# Designing a nanobody against a bacterial ubiquitin-like domain

The target is a bacterial ubiquitin-like domain-containing protein.

Target sequence: MRVVSVEIEDVTGAKRQRADIPDDIPLKRVLTALVTKMKLPAVSPSGSPLNYQLHHKASGRSLSESDTLSNAGIRDGAVLKIHPVVVAG

Starting nanobody, numbered sequentially along the chain: EVQLVESGGGLVQPGGSLTLSCAASGFDIIFYRMAWYRQAPGKKRELVAGIRIDGTTEYMDSVKGRFTISRDNAKNSVYLQMNSLRAEDTAVYYCAAADSLLPGDPFYWGQGTLVTVSS

The predicted pose of the binder on its target:
């Protein structure tokens, strides 16, 4: 199983954390794990539910939850921004 | 909630074999370093074997060649195959998980499974 070493940048850009991520699993699983490990909020300050997306910083691409790092062409040293998205009801 | 549940311990004769299992729930082990520790009565808990996300393993010197750690990410489980068991291997064995992003403390720990090697 291959892992890709990336840096996960929070929405503010103030923090980066290294993450070793299997490159052949759906990003939905990766996001679930990152939200837990980074203790990211499940709700906004107003109480609205939050989901998270990964953006590839160098290209500006939003990465699909059904994709993998391998299929998306994400390589070692990439910076991924984890971005909250309010879930509409 | 996070849980690690060990099983497979028991009484075995010297030279025998056992397989320990550790089932994880409440988190996905694919993102964690996993390890087996042991503690004999009156001794400190010591690292027996570890396995990283990429499958890289490490072992304490006294168990190299006799013990094999493995992970099954699909079953969210970790195993310790123990061969050529000796009396000195008698201990409570604990499964542990460490955060791969922040590899220091805290660990998640199981309740332990007793292995007794005796004739």
């Amino acid at each position: 199983m291959r892992v890709v070493s990336v840096e996960i940048e929070d929405v503010t850009g103030a923090k980066r954390q290294r993450a070793d991520i299997p490159d052949d699993i759906p990003l939905k699983r990766v996001l679930t794990a990152l939200v837990t490990k980074m203790k990211l909020p499940a709700v906004s300050p107003s109480g609205s539910p939050l989901n998270y997306q990964l953006h590839h910083k160098a290209s500006g691409r939003s990465l699909s939850e059904s994709d993998t790092l391998s299929n998306a062409g994400i390589r070692d040293g990439a910076v991924l921004k984890i971005h909250p998205v309010v879930v509409a009801g | 909630e996070v849980q690690l549940v060990e099983s497979g311990g028991g009484l075995v004769q010297p030279g025998g074999s056992l397989t320990l299992s550790c089932a994880a729930s409440g988190f996905d082990i694919i993102f964690y370093r996993m390890a087996w520790y042991r503690q004999a009565p009156g001794k400190k808990r010591e690292l027996v074997a570890g396995i990283r996300i990429d499958g890289t393993t490490e072992y304490m010197d006294s168990v190299k060649g006799r013990f094999t750690i493995s992970r099954d990410n699909a079953k969210n489980s970790v195993y310790l195959q123990m061969n050529s068991l000796r009396a000195e291997d008698t201990a409570v064995y604990y499964c542990a998980a460490a955060d791969s992003l922040l590899p220091g403390d805290p660990f998640y720990w199981g309740q332990g499974t007793l292995v007794t090697v005796s004739s």

All structures and binding effects here are computed, not measured.

## Variant 1

Problem: Binder Pro106 lies in CDR3, with unknown contacts because the starting design cannot be placed reliably. Does p.Pro106Gly leave predicted binding unchanged?

Solution: No, predicted binding goes up, and this becomes the running best. Gly106 makes no lasting target contact, so its flexibility may help the loop settle.

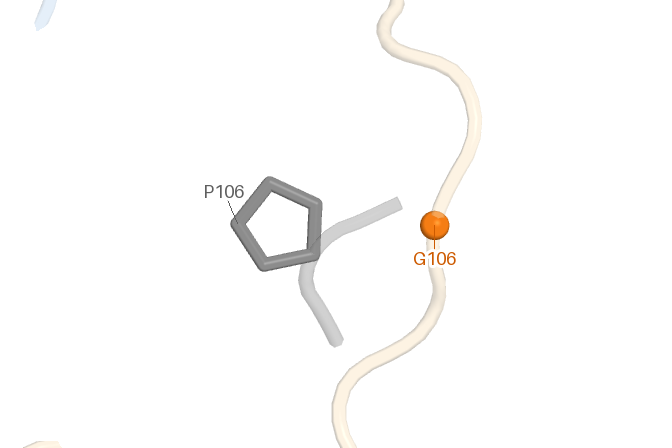
The p.Pro106Gly site, old residue gray and new orange, with no target residues (blue in other close-ups) near enough to draw. Only one of the repeated predictions is pictured each time, with dashes for its possible hydrogen bonds; the text follows the consensus of the predictions, so the two can differ.

## Variant 2

Problem: In CDR1, binder Asp28 forms a salt bridge with target Arg29. Is the p.Asp28Tyr variant predicted to bind more strongly or weakly than the running best?

Solution: Much more weakly, the prediction says, and no reliable pose remains. Neutral tyrosine cannot keep the charge pair, a likely cause.

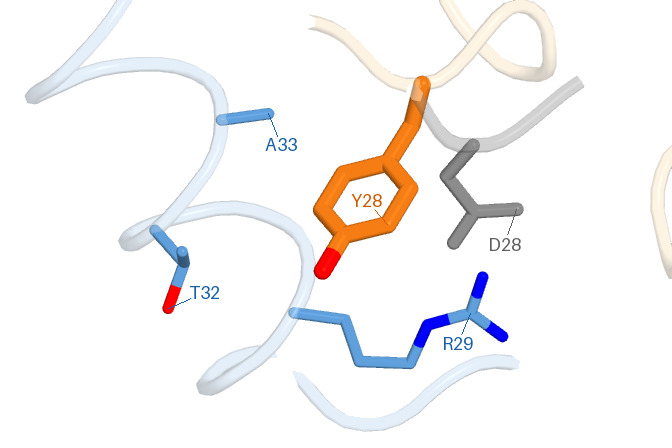
The p.Asp28Tyr site with target Arg29, Thr32 and Ala33.

## Variant 3

Problem: Binder Ile53 (CDR2) rests on target Val3, Asp20 and Pro22. In CDR3, Asp99 salt-bridges target Lys37, while Leu102 meets target Gln17, Leu34, Lys37 and Met38. Should we expect a firmer hold with p.Ile53Trp, p.Asp99Trp and p.Leu102Met?

Solution: No, the predicted hold is far looser, with no dependable placement. Added bulk and the lost charge could both contribute.

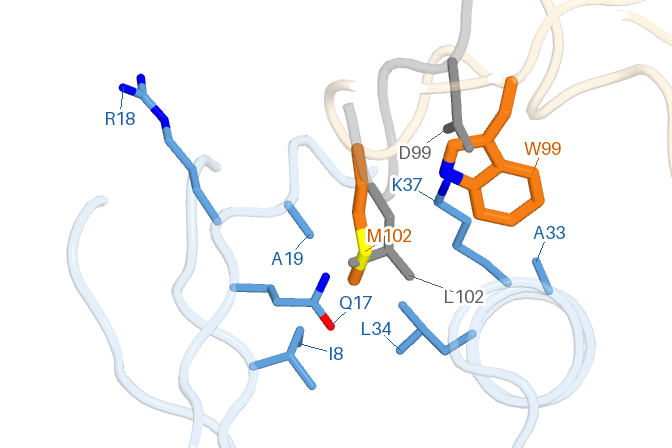
Mutations p.Leu102Met and p.Asp99Trp with target Gln17, Leu34 and Lys37.

## Variant 4

Problem: Near Leu102, binder Ser100 shares a backbone hydrogen bond with target Asp20. Will the modelled target be bound less tightly after p.Ser100Lys and p.Leu102His?

Solution: Yes, far less tightly in the prediction, and the pose becomes uncertain. Lysine may be repelled by nearby positive target residues, or histidine may suit leucine's greasy patch poorly.

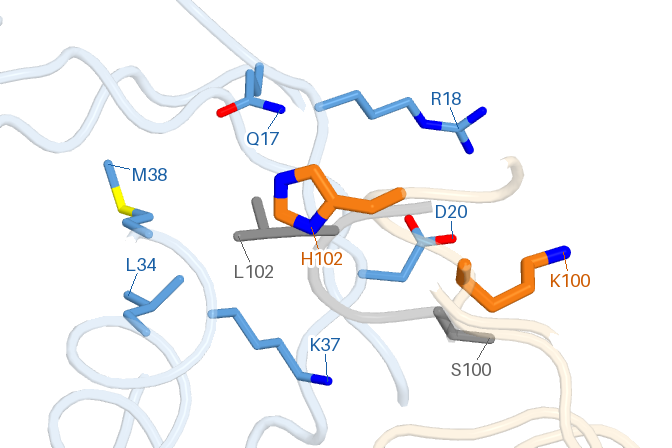
Mutations p.Ser100Lys and p.Leu102His, overlaid on the earlier pose, with target Arg18, Asp20 and Lys37.

## Variant 5

Problem: Binder Tyr32 (CDR1) lies against target Lys37 and hydrogen-bonds to it. What's the likely effect of p.Tyr32Trp?

Solution: A predicted loss in binding, without a trustworthy pose. Tryptophan is larger and lacks the hydroxyl, so an aromatic ring alone seems insufficient.

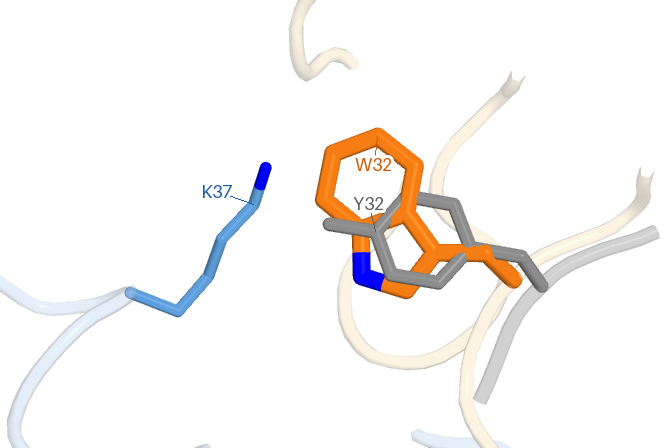
The p.Tyr32Trp site with target Lys37.

## Variant 6

Problem: Binder Ile30 (CDR1) touches target Met1, Pro22, Ile25 and Arg29. In CDR3, Ser100 bonds to target Asp20 and Asp105 has no regular partner. Do p.Ile30Val, p.Ser100Ala and p.Asp105Gly leave predicted binding unchanged?

Solution: No, predicted binding rises, and all three carry forward. Val30 keeps target Met1 and Ile25, Ala100 only grazes target Asp20, and binder Leu102 trades target Leu34 for Ala19. These contacts don't explain the gain.

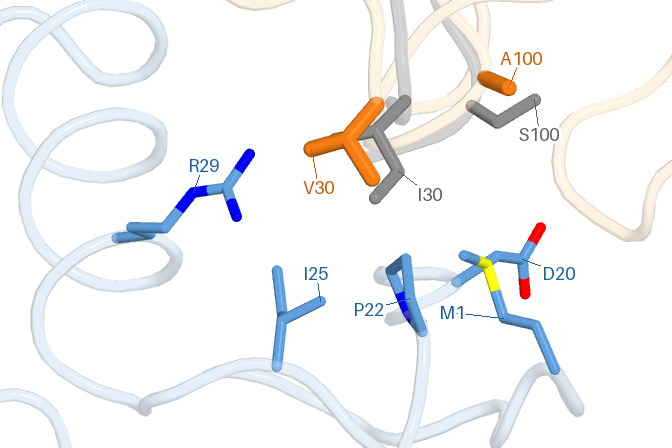
Mutations p.Ile30Val and p.Ser100Ala with target Met1, Asp20 and Ile25.

## Variant 7

Problem: Binder Leu101 (CDR3) nestles among target Ile21, Ala33, Leu34 and Lys37, its backbone bonded to target Asp20. Binder Tyr32 holds target Lys37, and Asp54 (CDR2) brushes target Met1. Do p.Tyr32Ile, p.Asp54Thr and p.Leu101Gln make a stronger or weaker predicted binder?

Solution: A far weaker one is predicted, with no clear pose. Losing tyrosine's hydrogen bond and putting a polar amide in a hydrophobic site are both plausible causes.

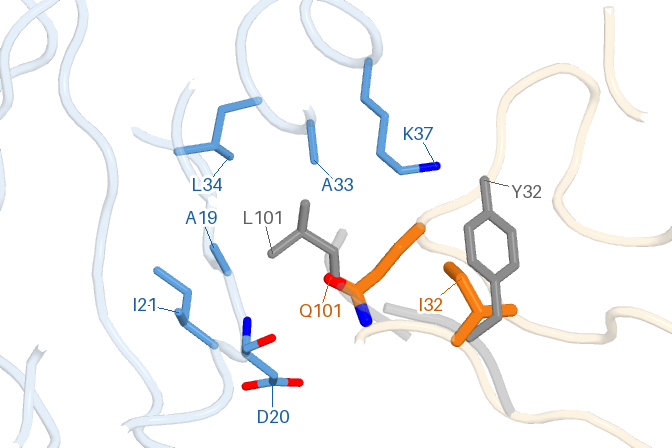
Mutations p.Leu101Gln and p.Tyr32Ile, overlaid on the earlier pose, with target Ile21, Leu34 and Lys37.

## Variant 8

Problem: Binder Glu58 (CDR2) has no consistent target contact. I'm curious: does p.Glu58Asn hold the modelled target more firmly than the running best does?

Solution: No, predicted binding is about as firm, and the mutation is set aside. Asn58 also stays off the target, which probably explains it.

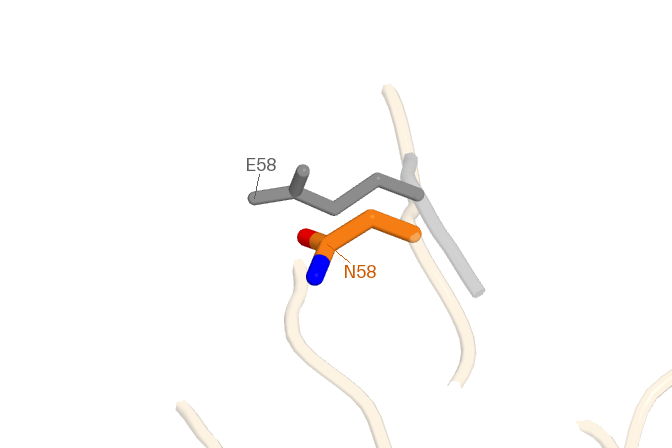
The p.Glu58Asn site, with no target residue close enough to draw.

## Variant 9

Problem: Binder Asp28 pairs with target Arg29, and binder Val30 touches target Met1 and Ile25. Will predicted binding be less tight after p.Asp28Gln and p.Val30Trp?

Solution: Yes, it is predicted to be much less tight, and placement is unreliable. Removing Asp28's charge again looks costly, though tryptophan may also crowd the interface.

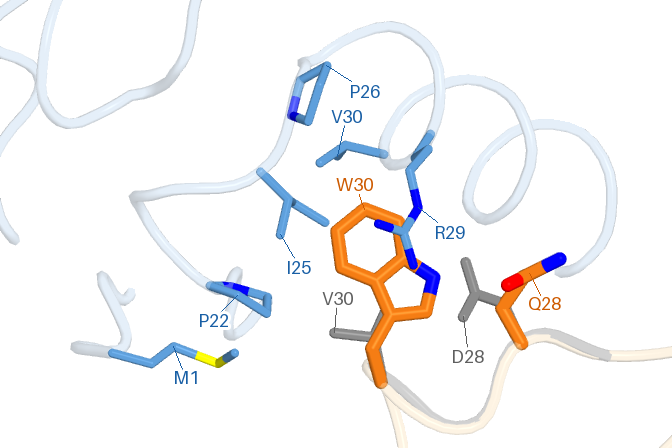
Mutations p.Asp28Gln and p.Val30Trp, overlaid on the earlier pose, with target Met1, Ile25 and Arg29.

## Variant 10

Problem: Binder Val30 meets target Met1 and Ile25, binder Tyr32 holds target Lys37, and binder Ala100 skims target Asp20. What's the likely effect of p.Val30Glu, p.Tyr32Asp and p.Ala100Asn?

Solution: A predicted loss in binding. Glu30 and Asp32 form salt bridges with target Arg29 and Lys37 respectively, and Asn100 stays peripheral. However, binder Asp28 loses its bridge, and binder Ile53 leaves target Val3 and Pro22 for Met1. The new charge pairs may merely displace existing contacts.

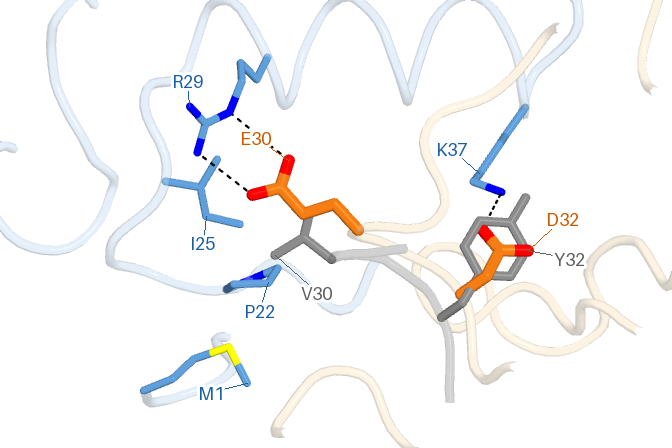
Mutations p.Val30Glu and p.Tyr32Asp with target Ile25, Arg29 and Lys37.

## Variant 11

Problem: Binder Pro103 (CDR3) leans on target Arg18, while binder Val30 and Ala100 sit as before. Do p.Val30Phe, p.Ala100Thr and p.Pro103Lys leave predicted binding unchanged?

Solution: No, predicted binding falls steeply. Phe30 adds target Pro22 and Arg29, Thr100 hardly reaches target Asp20, and Lys103 bonds backbone to backbone with target Arg18. Binder Leu102 swaps target Gln17 for Leu34. The contacts offer no clear explanation, though proline's rigidity may matter here.

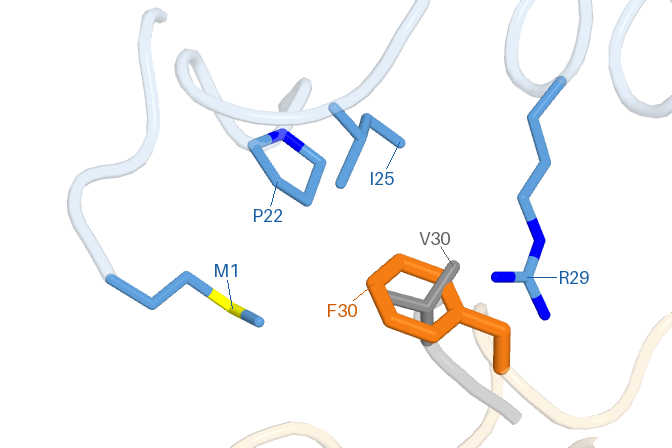
The p.Val30Phe site with target Met1, Pro22, Ile25 and Arg29.

## Variant 12

Problem: Neither Ala98 nor Phe107 in the binder's CDR3 steadily touches the target. Is the variant with p.Ala98Lys and p.Phe107Gly a stronger or weaker predicted binder?

Solution: Stronger in the prediction, making it the running best. Neither new residue engages the target either, so the benefit may come through loop shape.

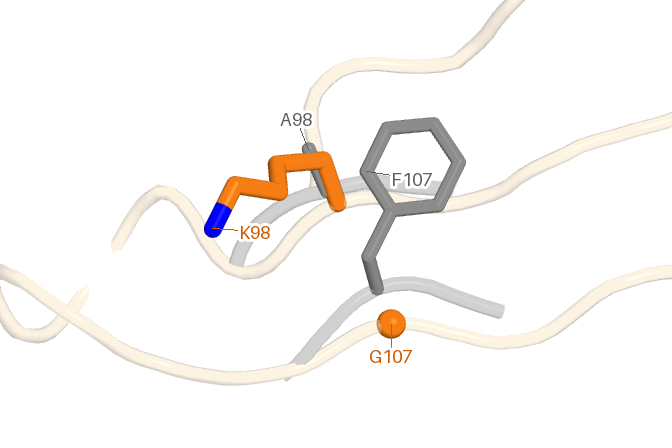
Mutations p.Ala98Lys and p.Phe107Gly, with no target residue close enough to draw.

## Variant 13

Problem: Binder Leu101 sits among target Ile21, Ala33, Leu34 and Lys37 and bonds to target Asp20. Would you expect p.Leu101Trp to grip more firmly?

Solution: No, the computed grip is far weaker. Trp101 keeps that packing and adds target Ala19, but loses the backbone bond. Binder Tyr32 and Pro103 release target Lys37 and Arg18, suggesting that the large ring pries its neighbours away.

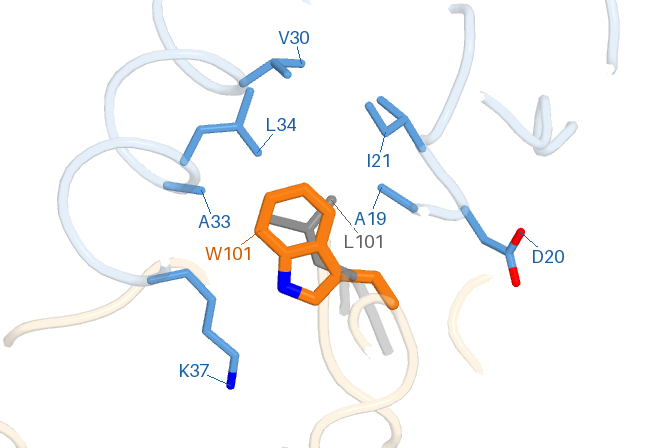
The p.Leu101Trp site with target Ala19, Asp20, Ile21 and Leu34.

## Variant 14

Problem: Will the modelled target be bound less tightly after p.Leu101Tyr, in that same hydrophobic site?

Solution: Yes, predicted binding is much looser. Tyr101 keeps the backbone bond to target Asp20 but loses leucine's packing. Binder Leu102 and Pro103 gain contacts, while binder Val30, Tyr32 and Asp99 shed some. The site apparently fits leucine better than either ring.

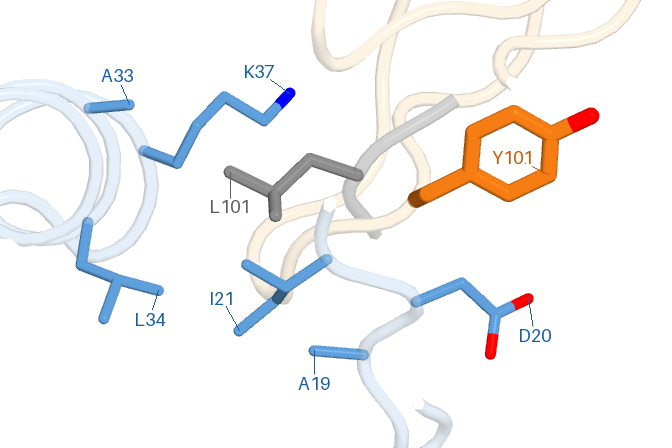
The p.Leu101Tyr site with target Asp20, Ile21, Ala33 and Leu34.

## Variant 15

Problem: Binder Asp99 lies against target Lys37 and pairs with its charge. What's the likely effect of p.Asp99Ala?

Solution: A large predicted loss. The pose shifts, Ala99 scarcely reaches target Lys37, and binder Tyr32 and Val30 lose target Lys37 and Ile25 respectively. The salt bridge probably helps align the whole interface.

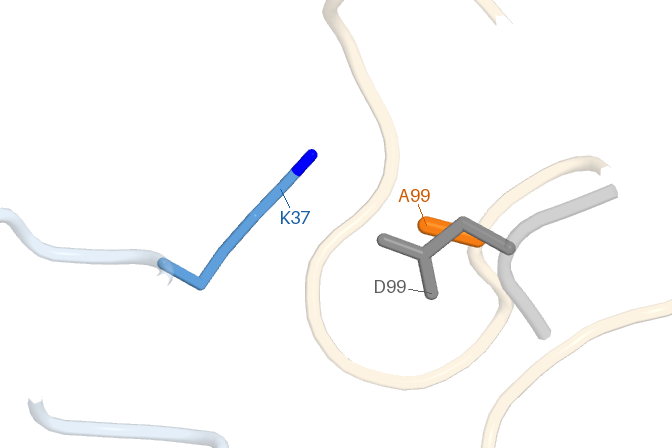
The p.Asp99Ala site with target Lys37.

## Variant 16

Problem: Binder Ile53 rests on target Val3 and Pro22. Does p.Ile53Ala leave predicted binding unchanged?

Solution: Yes, the prediction is about the same, and the running best keeps isoleucine. Ala53 merely brushes target Met1, so the original packing seems dispensable.

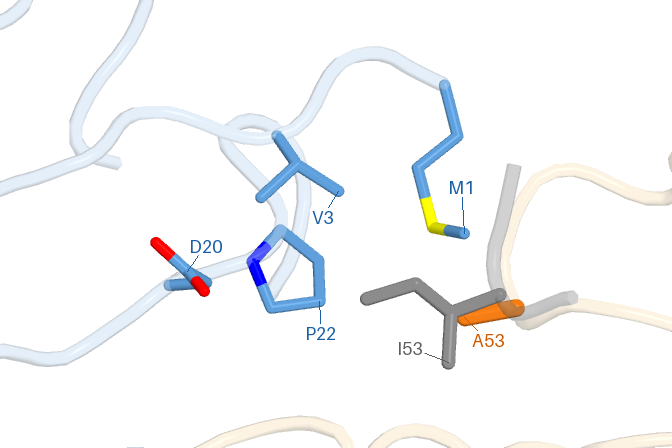
The p.Ile53Ala site with target Met1, Val3 and Pro22.

## Variant 17

Problem: Binder Phe31 (CDR1) covers target Pro22, Arg29, Val30 and Ala33. Binder Asp54 grazes target Met1, and binder Asp99 pairs with target Lys37. Do p.Phe31Met, p.Asp54Phe and p.Asp99Arg give stronger or weaker predicted binding?

Solution: Predicted binding is far weaker, with no credible pose. Arginine facing target Lys37 should be repelled, although the other mutations may contribute.

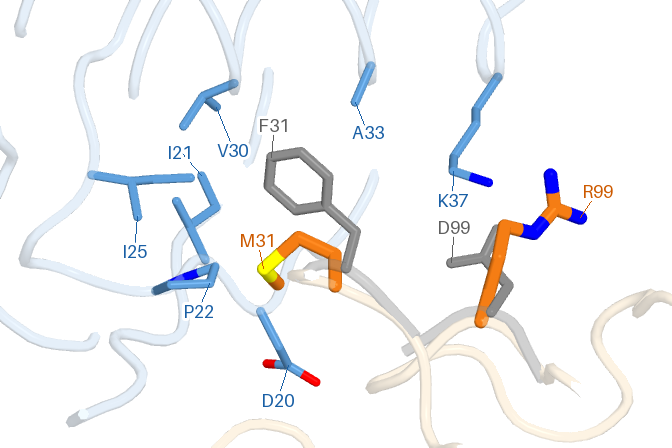
Mutations p.Phe31Met and p.Asp99Arg, overlaid on the earlier pose, with target Pro22, Ala33 and Lys37.

## Variant 18

Problem: Binder Val30 touches target Met1 and Ile25, binder Tyr32 holds target Lys37, and binder Leu102 meets target Gln17, Ala19 and Lys37. Will predicted binding loosen after p.Val30Asp, p.Tyr32Trp and p.Leu102Trp?

Solution: Yes, it is predicted to loosen greatly, leaving the pose unresolved. Trp32 is already unfavorable alone, and charge at position 30 or bulk at 102 may compound that.

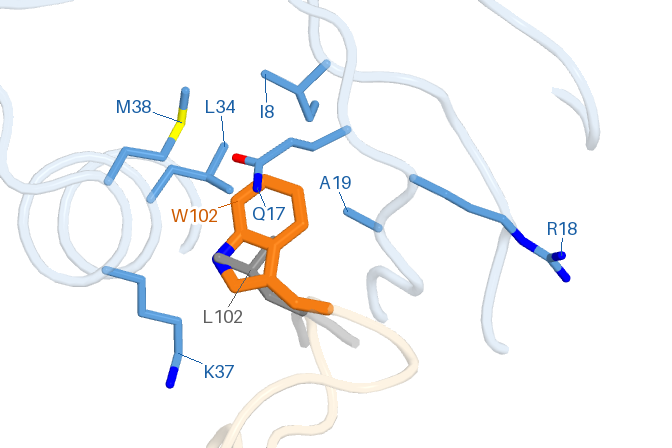
The p.Leu102Trp site with target Gln17, Ala19 and Lys37.

## What this target wants from a binder

The overall best is variant 12, carrying p.Ile30Val, p.Ala98Lys, p.Ser100Ala, p.Asp105Gly, p.Pro106Gly and p.Phe107Gly. It is predicted to bind far better than the start, with moderate confidence in its interface.

Final sequence: EVQLVESGGGLVQPGGSLTLSCAASGFDIVFYRMAWYRQAPGKKRELVAGIRIDGTTEYMDSVKGRFTISRDNAKNSVYLQMNSLRAEDTAVYYCAAKDALLPGGGGYWGQGTLVTVSS

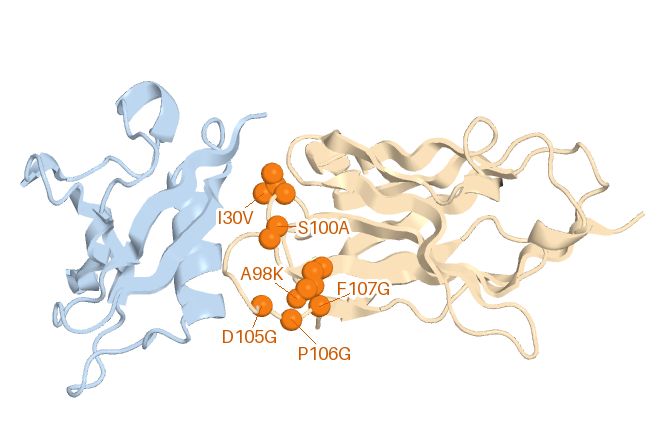
The final complex, target pale blue and binder pale orange, with side chains that differ from the start as orange spheres.

The predictions favor acidic side chains at binder positions 28 and 99, facing target Arg29 and Lys37, with binder Tyr32 hydrogen-bonding to that same lysine. They favor leucine at 101, fitted against target Ile21, Ala33 and Leu34 and backbone-bonded to target Asp20. Binder Val30, Phe31, Leu102 and Pro103 supply the surrounding hydrophobic packing, though none is tested alone, while position 53 tolerates alanine.

The predictions argue against removing either acid, putting aromatic rings at 101 or tryptophan at 32, and adding charges that compete with existing pairs. Every predicted gain includes a new glycine at binder positions 105 to 107, hinting that flexibility beyond CDR3's contact stretch helps.